User: The target is the phage head-tail joining protein from Actinorhabdospora filicis; the sequence may be one domain of it.
Target sequence: MVSVQRRRGHLVTIYPSKTVVDARGNSIDIVDWDTPHTVRAAIIPQRSGKAELPGQLAINVVRLLCRADIPNVTLQSRVVWDGRHWDIAAPPALHTGTRATRHWSIDIRERPGGD
Starting binder: SLEELEEEVREEAEFLASLIGLEDSLREYLEERFIELARRMEELGFSDEEKADVVSLIREARRLYEDGYRRDDVILFMEVFFEEYVEEVEEENQ

Co-folded model of the target and the binder:
């Protein structure tokens, strides 16, 4: 029997950052909750950080590879995946190339205290 | 022609695979995927530019492998990115 393969990868939602002026007139970057981008990403486990001190939690980092066309993916962006919120663990890298190969490489970590 | 594109894509993939020692399932996967991609691109009426974009995706997969990604992760990348690209082009053609 020939199996029909389902599409691989995981759907993730990426919220870019935006710059706003706070009450004191300073420009700050915040999560742009009004601009979700749902994309299918290749999710690649990364080496977990080892806890170096007693009581320190090990933090899982995963790498997302997803096609580009999402502006303003920065350290202030947020990823929602698997019903959980993930912080950006390192400055996102935009790999340029052709339309088919241009992609974001985004390392993310679950926010502390989550399962 | 489609046959010429298929041969060029296969030849490039075989060359790149031999340079990094891919005489295993990854090389065979990439070759089979090239043939499938060429068939789908012809059916969809892809332009020469769109066909070159798909060929570039295969080169990117090799680069990831050379950068140390595992075989299974490279395959995952190819499957995800190819299907997303095709879907995008199909939506634009509607």
């Amino acid at each position: 029997m020939v199996s029909v393969q389902r599409r691989r990868g995981h759907l993730v939602t990426i919220y870019p950052s935006k710059t706003v002026v706070d009450a004191r007139g300073n420009s700050i970057d915040i999560v742009d909750w009004d601009t979700p981008h749902t994309v299918r990403a290749a999710i690649i486990p990364q080496r977990s950080g080892k806890a170096e001190l007693p009581g320190q939690l090990a933090i899982n980092v995963v790498r997302l590879l997803c096609r580009a066309d999402i502006p303003n993916v920065t350290l202030q962006s947020r990823v929602v995946w698997d019903g959980r919120h993930w912080d950006i663990a390192a400055p996102p890298a935009l790999h340029t190339g052709t339309r088919a190969t241009r992609h974001w490489s985004i390392d993310i970590r679950e926010r502390p205290g989550g399962d | 022609s489609l046959e010429e594109l298929e041969e060029e894509v296969r030849e490039e993939a075989e060359f790149l695979a031999s340079l990094i020692g891919l005489e295993d399932s990854l090389r065979e996967y990439l070759e089979e995927r090239f043939i499938e991609l060429a068939r789908r691109m012809e059916e969809l009426g892809f332009s020469d530019e769109e066909k070159a974009d798909v060929v570039s995706l295969i080169r990117e997969a090799r680069r990831l492998y050379e950068d140390g990604y595992r075989r299974d992760d490279v395959i995952l990348f190819m499957e995800v990115f190819f299907e997303e690209y095709v879907e995008e082009v199909e939506e634009e053609n509607q």
Everything here, structures and outcomes alike, is computed, and no experiment backs it. Take F15L, in helix 1 of the binder. What does swapping one greasy side chain for a smaller one do?

Model: The F15L mutant is a better predicted binder than the starting design, so it becomes the template. The contacts don't explain why: neither Phe15 nor Leu15 settles against the target. Any benefit is probably indirect, through the binder's own fold.

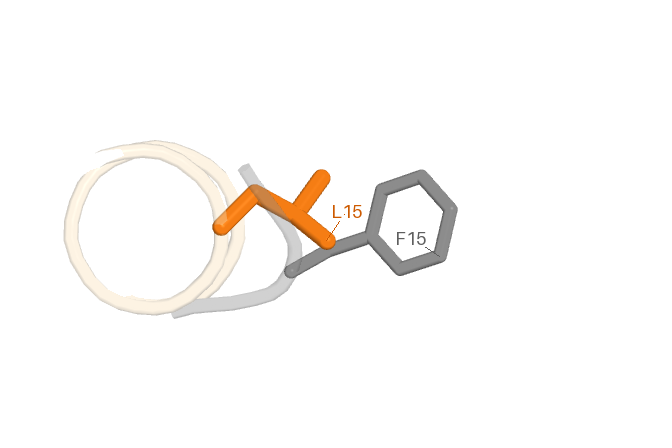
F15L in the binder, with the old side chain in gray and the new one in orange; no target residue, which would be blue, is close enough to be drawn. Only one of the repeated predictions is pictured each time, with dashes for its possible hydrogen bonds; the text counts only contacts that most of the models share.

User: Now L64V/E88I. One replacement trims a side chain in helix 3, and the other trades a charge for grease in helix 4. How does the pair do?

Model: It is a poorer predicted binder, and the template stays. Leu64 only grazes the target's Leu65, and Val64 loses even that. Glu88 forms salt bridges with Arg67 and Arg99 of the target, whereas Ile88 merely brushes them. An uncharged side chain cannot pair with two arginines, which may be the larger loss, but the replacements come together and neither can be blamed alone.

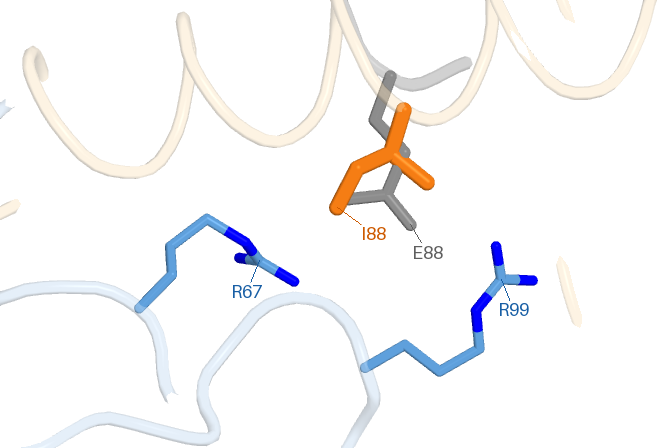
E88I in the binder, beside Arg67 and Arg99 of the target.

User: What about E84Q, also in helix 4? Glutamine is nearly the same size as glutamate but carries no charge.

Model: This mutant is expected to be a weaker binder than the template, which is kept. Glu84 bridges to the target's Arg7 and Arg40 and lies against Arg40 and Arg67. Gln84 still rests on Arg40 and Arg67, but both salt bridges are gone. Nearby, the binder's Glu79 and Val80 also lose their packing on Arg8. Since the size hardly changes, the missing charge is the likely reason.

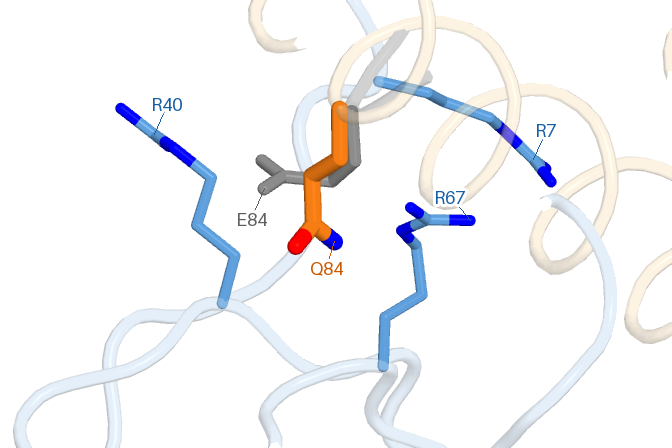
E84Q in the binder, with Arg7, Arg40 and Arg67 of the target.

User: Next is S56Y/E60K, both in helix 3. A small polar residue becomes a large aromatic one, and an acid becomes a base. Does the target accept that?

Model: The double mutant is a much poorer predicted binder, so the template is unchanged. Ser56 hydrogen-bonds to the target's Thr98 and packs against it; Tyr56 keeps the packing but not the bond. Residue 60 touches Thr101 either as Glu or as Lys. Around them, the binder's Asp53 gains a hydrogen bond to Thr98 and packing on Ala100, while Leu57 lets go of Thr101. Tyrosine's bulk and lysine's positive charge near an arginine-rich surface could both hurt, and this pair cannot separate them.

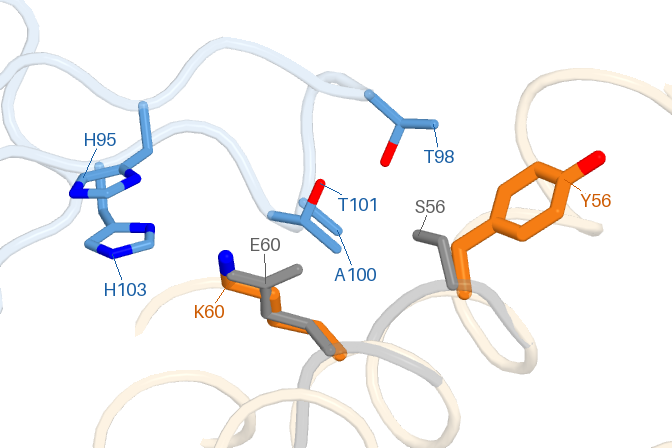
S56Y and E60K in the binder, near His95, Thr98, Ala100, Thr101 and His103 of the target.

User: F81Y, in helix 4, adds just one hydroxyl. Is that a small matter?

Model: No, the mutant is expected to be a far weaker binder, and the template stays. Phe81 packs against Leu65, Cys66, Arg67 and His103 of the target. With Tyr81 the prediction does not settle on a trustworthy arrangement, so there are no new contacts to compare. The added polar group may be unwelcome where the phenyl ring packs.

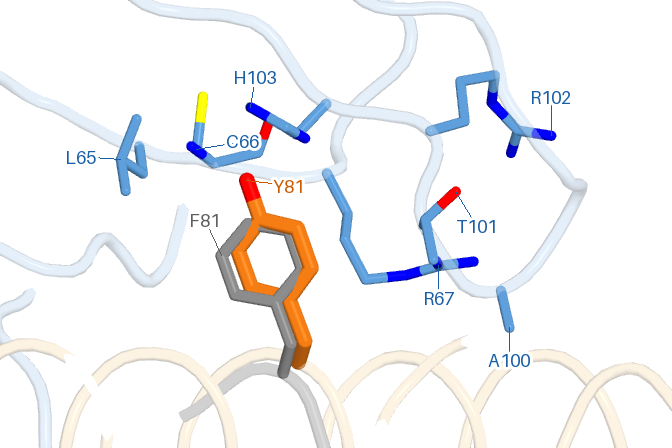
F81Y in the binder, with Leu65, Cys66, Arg67 and His103 among the target residues drawn.

User: And E79P, in the same helix?

Model: A much poorer predicted binder again, leaving the template as it was. Glu79 packs on the target's Arg8 and forms a salt bridge with it. For Pro79 no reliable placement emerges, so its contacts cannot be read. Proline generally disrupts the middle of a helix, and here it also removes a negative charge; either could contribute.

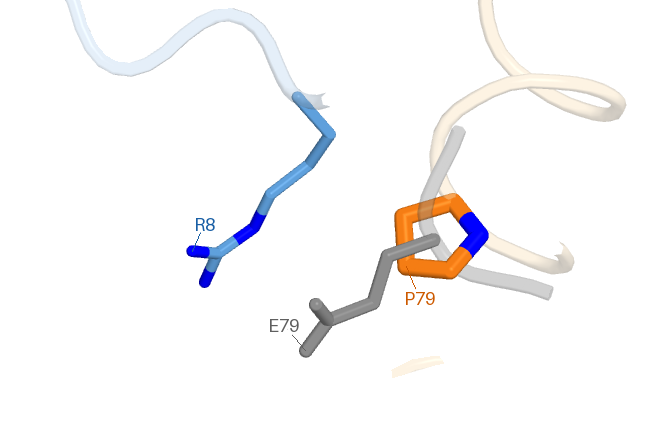
E79P in the binder, next to Arg8 of the target.

User: E84P puts proline at a position already tried with glutamine. How does it compare with the template?

Model: Far worse in the predictions, and it is not carried forward. The salt bridges from Glu84 to the target's Arg7 and Arg40 vanish, and Pro84 only skims Arg67. The whole pose shifts: the binder's Glu49 and Asp53 pick up salt bridges with Arg99, and Asp53 packs on Ala100, but Ser56 loses its contacts with Thr98 and Val80 its packing on Arg8. Lost charge fits both variants at this position, and proline's strain on the helix probably adds to it here.

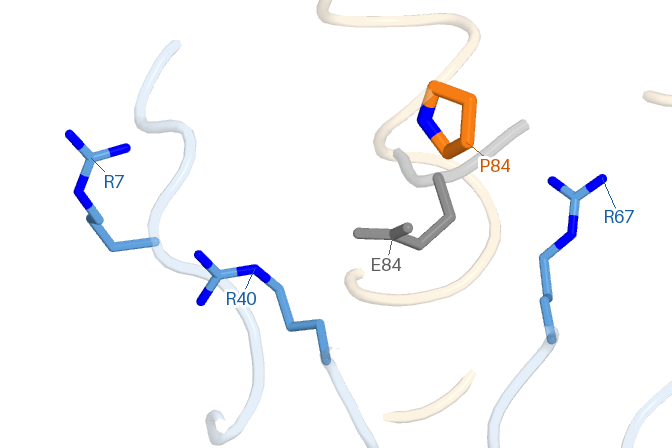
E84P in the binder, with Arg7, Arg40 and Arg67 of the target.

User: Consider D73E/E87L, both in helix 4. One lengthens an acid, and the other replaces an acid with leucine.

Model: This pair is a poorer predicted binder, so the template holds. Residue 73 packs on the target's Ile44 as Asp and still does as Glu. Glu87 has a salt bridge with Arg7, while Leu87 has no steady partner. The contacts point towards the lost charge at 87, though the longer acid at 73 is not cleared.

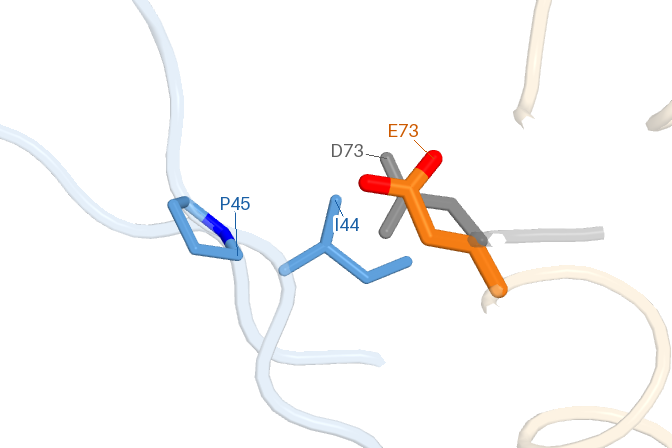
D73E in the binder, near Ile44 and Pro45 of the target.

User: S56V returns to helix 3, alone this time. Valine is only a little larger than serine, but it is not polar.

Model: The mutant is expected to be a much weaker binder than the template, which remains. Val56 still packs on the target's Thr98 but loses the hydrogen bond that Ser56 makes. The binder's Asp53 gains packing on Ala100, and Leu57 drops Thr101. Valine's side chain cannot hydrogen-bond, a plausible reason for the fall.

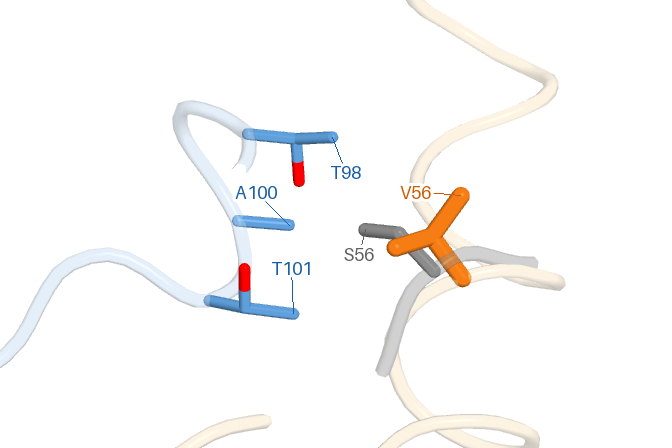
S56V in the binder, with Thr98, Ala100 and Thr101 of the target.

User: L44Y/F77A pairs a larger side chain in helix 2 with a much smaller one in helix 4. What happens?

Model: The double mutant is a better predicted binder and becomes the new template. Residue 44 has no steady contact with the target before or after. Residue 77 only brushes the target's Ala42 and Leu65, as Phe and as Ala alike. The one gain is the binder's Tyr69, which now also packs on Leu65. A smaller residue 77 may leave more room there, but the pair does not show which replacement helps.

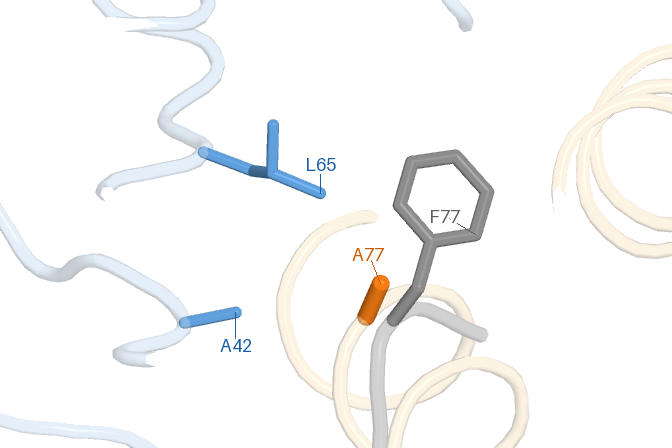
F77A in the binder, beside Ala42 and Leu65 of the target.

User: On that new template, how does L76Q fare? It puts a polar side chain in helix 4.

Model: It comes out level with the template, so it is not carried forward. Leu76 packs on the target's Ala42. Gln76 packs on Gly9, Ala42 and Ile43, and its side chain hydrogen-bonds to the backbone of Ile43. Against that, the binder's Tyr69 loses Leu65, Glu79 its salt bridge with Arg8, and Glu84 its salt bridge with Arg7. Gains and losses may roughly cancel.

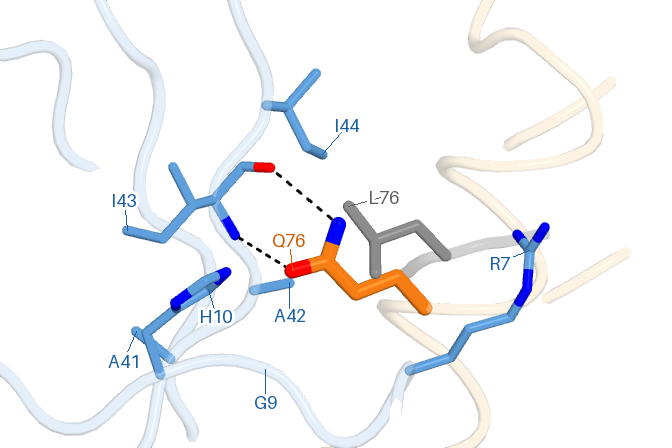
L76Q in the binder, with Gly9, Ala42 and Ile43 among the target residues drawn.

User: And L76I/E83M, again in helix 4?

Model: This one is a much poorer predicted binder; the template stays. Ile76 only skims the target's Ala42, where Leu76 packs. Glu83 lightly touches Arg7, while Met83 packs on Val2 instead. Elsewhere, the binder's Leu57 loses Thr101, and Glu84 and Glu87 both lose their salt bridges with Arg7. Removing an acid near arginine may matter, but the two replacements cannot be told apart.

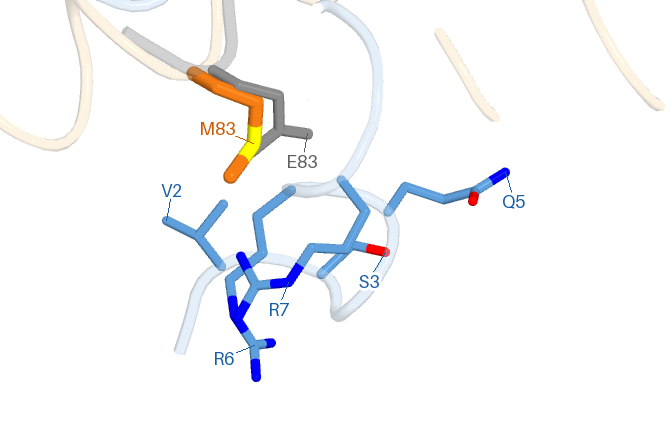
E83M in the binder, near Val2 and Arg7 among other target residues.

User: Y69L sits in the loop before helix 4. Can leucine stand in for tyrosine?

Model: Not fully: the mutant is expected to be a weaker binder, and the template is kept. Tyr69 packs on Ile44, Arg63 and Leu65 of the target and hydrogen-bonds to Arg63. Leu69 holds on to Ile44 alone, though the binder's Asp53 gains packing on Ala100. Leucine has neither the aromatic ring nor the hydroxyl, which likely costs it those contacts.

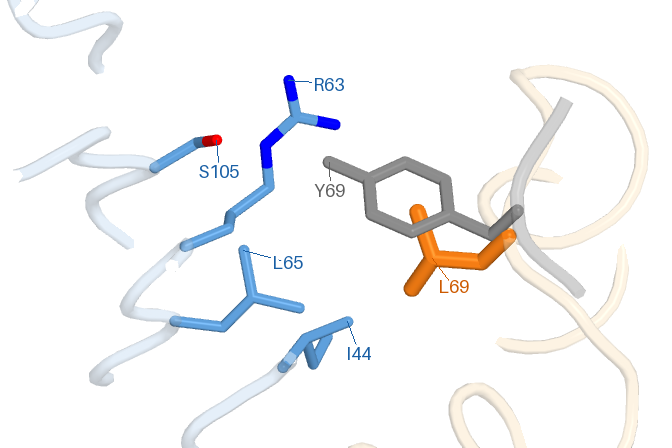
Y69L in the binder, with Ile44, Arg63, Leu65 and Ser105 of the target.

User: R33I/E60L makes two charged positions greasy, one in helix 2 and one in helix 3. What is the result?

Model: A much poorer predicted binder, so the template is unchanged. Residue 33 has no steady target contact either way. Leu60 keeps Glu60's packing on the target's Thr101 and adds His103. The binder's Glu50 gains a salt bridge with Arg99, and Asp53 gains a hydrogen bond to Thr98 and packing on Ala100. More contacts, yet a much worse outcome: the contacts do not explain it, and the pair hides which replacement matters.

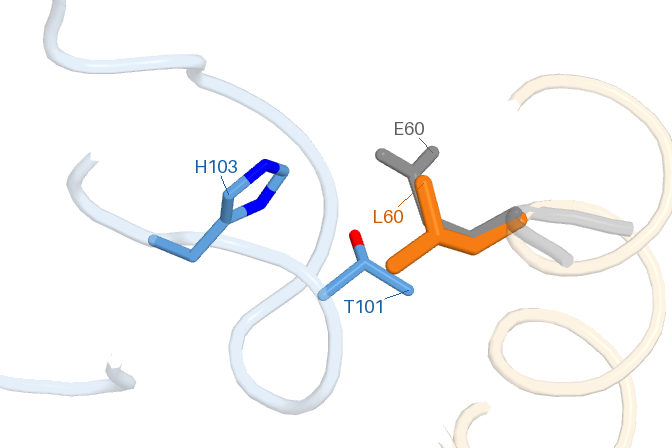
E60L in the binder, beside Thr101 and His103 of the target.

User: What of R40I, in the binder's helix 2? This is the binder's own Arg40, not the target's.

Model: The mutant is a poorer predicted binder, and the template stays. Neither Arg40 nor Ile40 of the binder has a steady target contact, and the binder's Glu83 even gains a salt bridge with the target's Arg7. Nothing at the interface accounts for the drop.

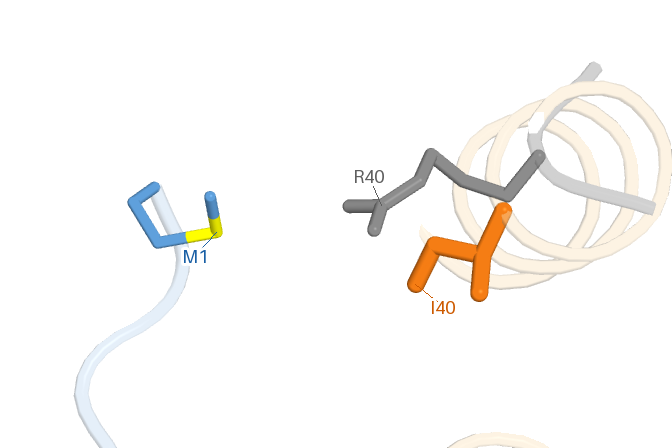
R40I in the binder, with Met1 of the target.

User: A77G/E90D trims two helix 4 side chains by one carbon each. How does that compare?

Model: It is expected to be a weaker binder than the template, which stands. Ala77 brushes Ala42 and Leu65 of the target; Gly77 reaches only Ala42. Residue 90 has no steady contact in either form, and the binder's Leu57 loses Thr101. Glycine tends to loosen helices, which may contribute, but E90D is not ruled out.

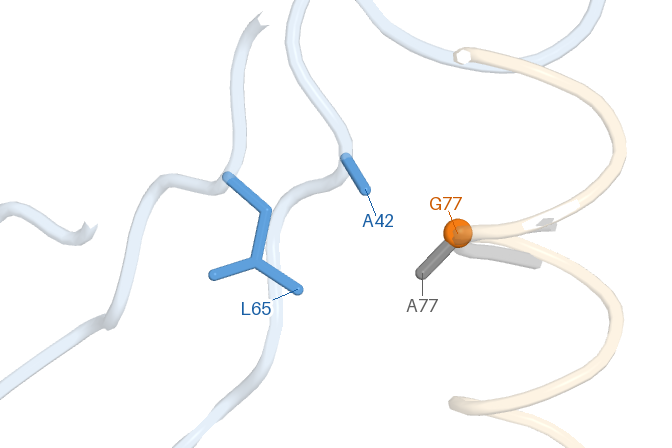
A77G in the binder, near Ala42 and Leu65 of the target.

User: Which sequence is the overall best, then, and what does this target want from a binder?

Model: The best is the template carrying F15L, L44Y and F77A, a better predicted binder than the starting design.
Final sequence: SLEELEEEVREEAELLASLIGLEDSLREYLEERFIELARRMEEYGFSDEEKADVVSLIREARRLYEDGYRRDDVILAMEVFFEEYVEEVEEENQ

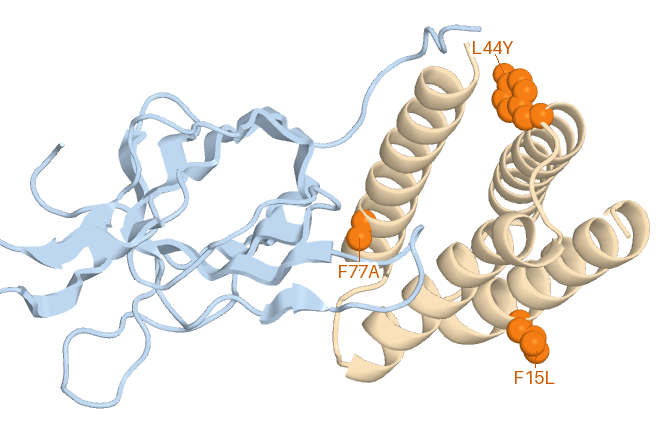
The whole final complex, with the target in pale blue, the binder in pale orange and the side chains that differ from the start as orange spheres.

Above all, the predictions favor acids in helix 4 facing the target's arginines. Glu84 is the clearest case, since losing its charge alone lowers the outcome. Glu79, Glu87 and Glu88 pair with arginines too, but their evidence is mixed with proline's effects or with a second replacement. Glu92 also bridges to Arg99, though no variant tests it.

Between the charges, position 81 wants phenylalanine, without even an added hydroxyl, and position 69 wants tyrosine, for its ring and its hydrogen bond to Arg63. Position 56 wants a small residue that can hydrogen-bond to Thr98: valine and, in a pair, tyrosine both do much worse. Position 76 tolerates leucine or glutamine. Alanine at 77 looks suitable, but it is tested only in pairs. Glutamate at 60 is the safer choice, as both pairs that replace it fall far, though neither proves the point.

Avoid proline within helix 4, and avoid giving up acids near the arginines. Contact counting also has limits: F15L and the binder's R40I change the outcome without touching the target, so residues away from the interface deserve care too.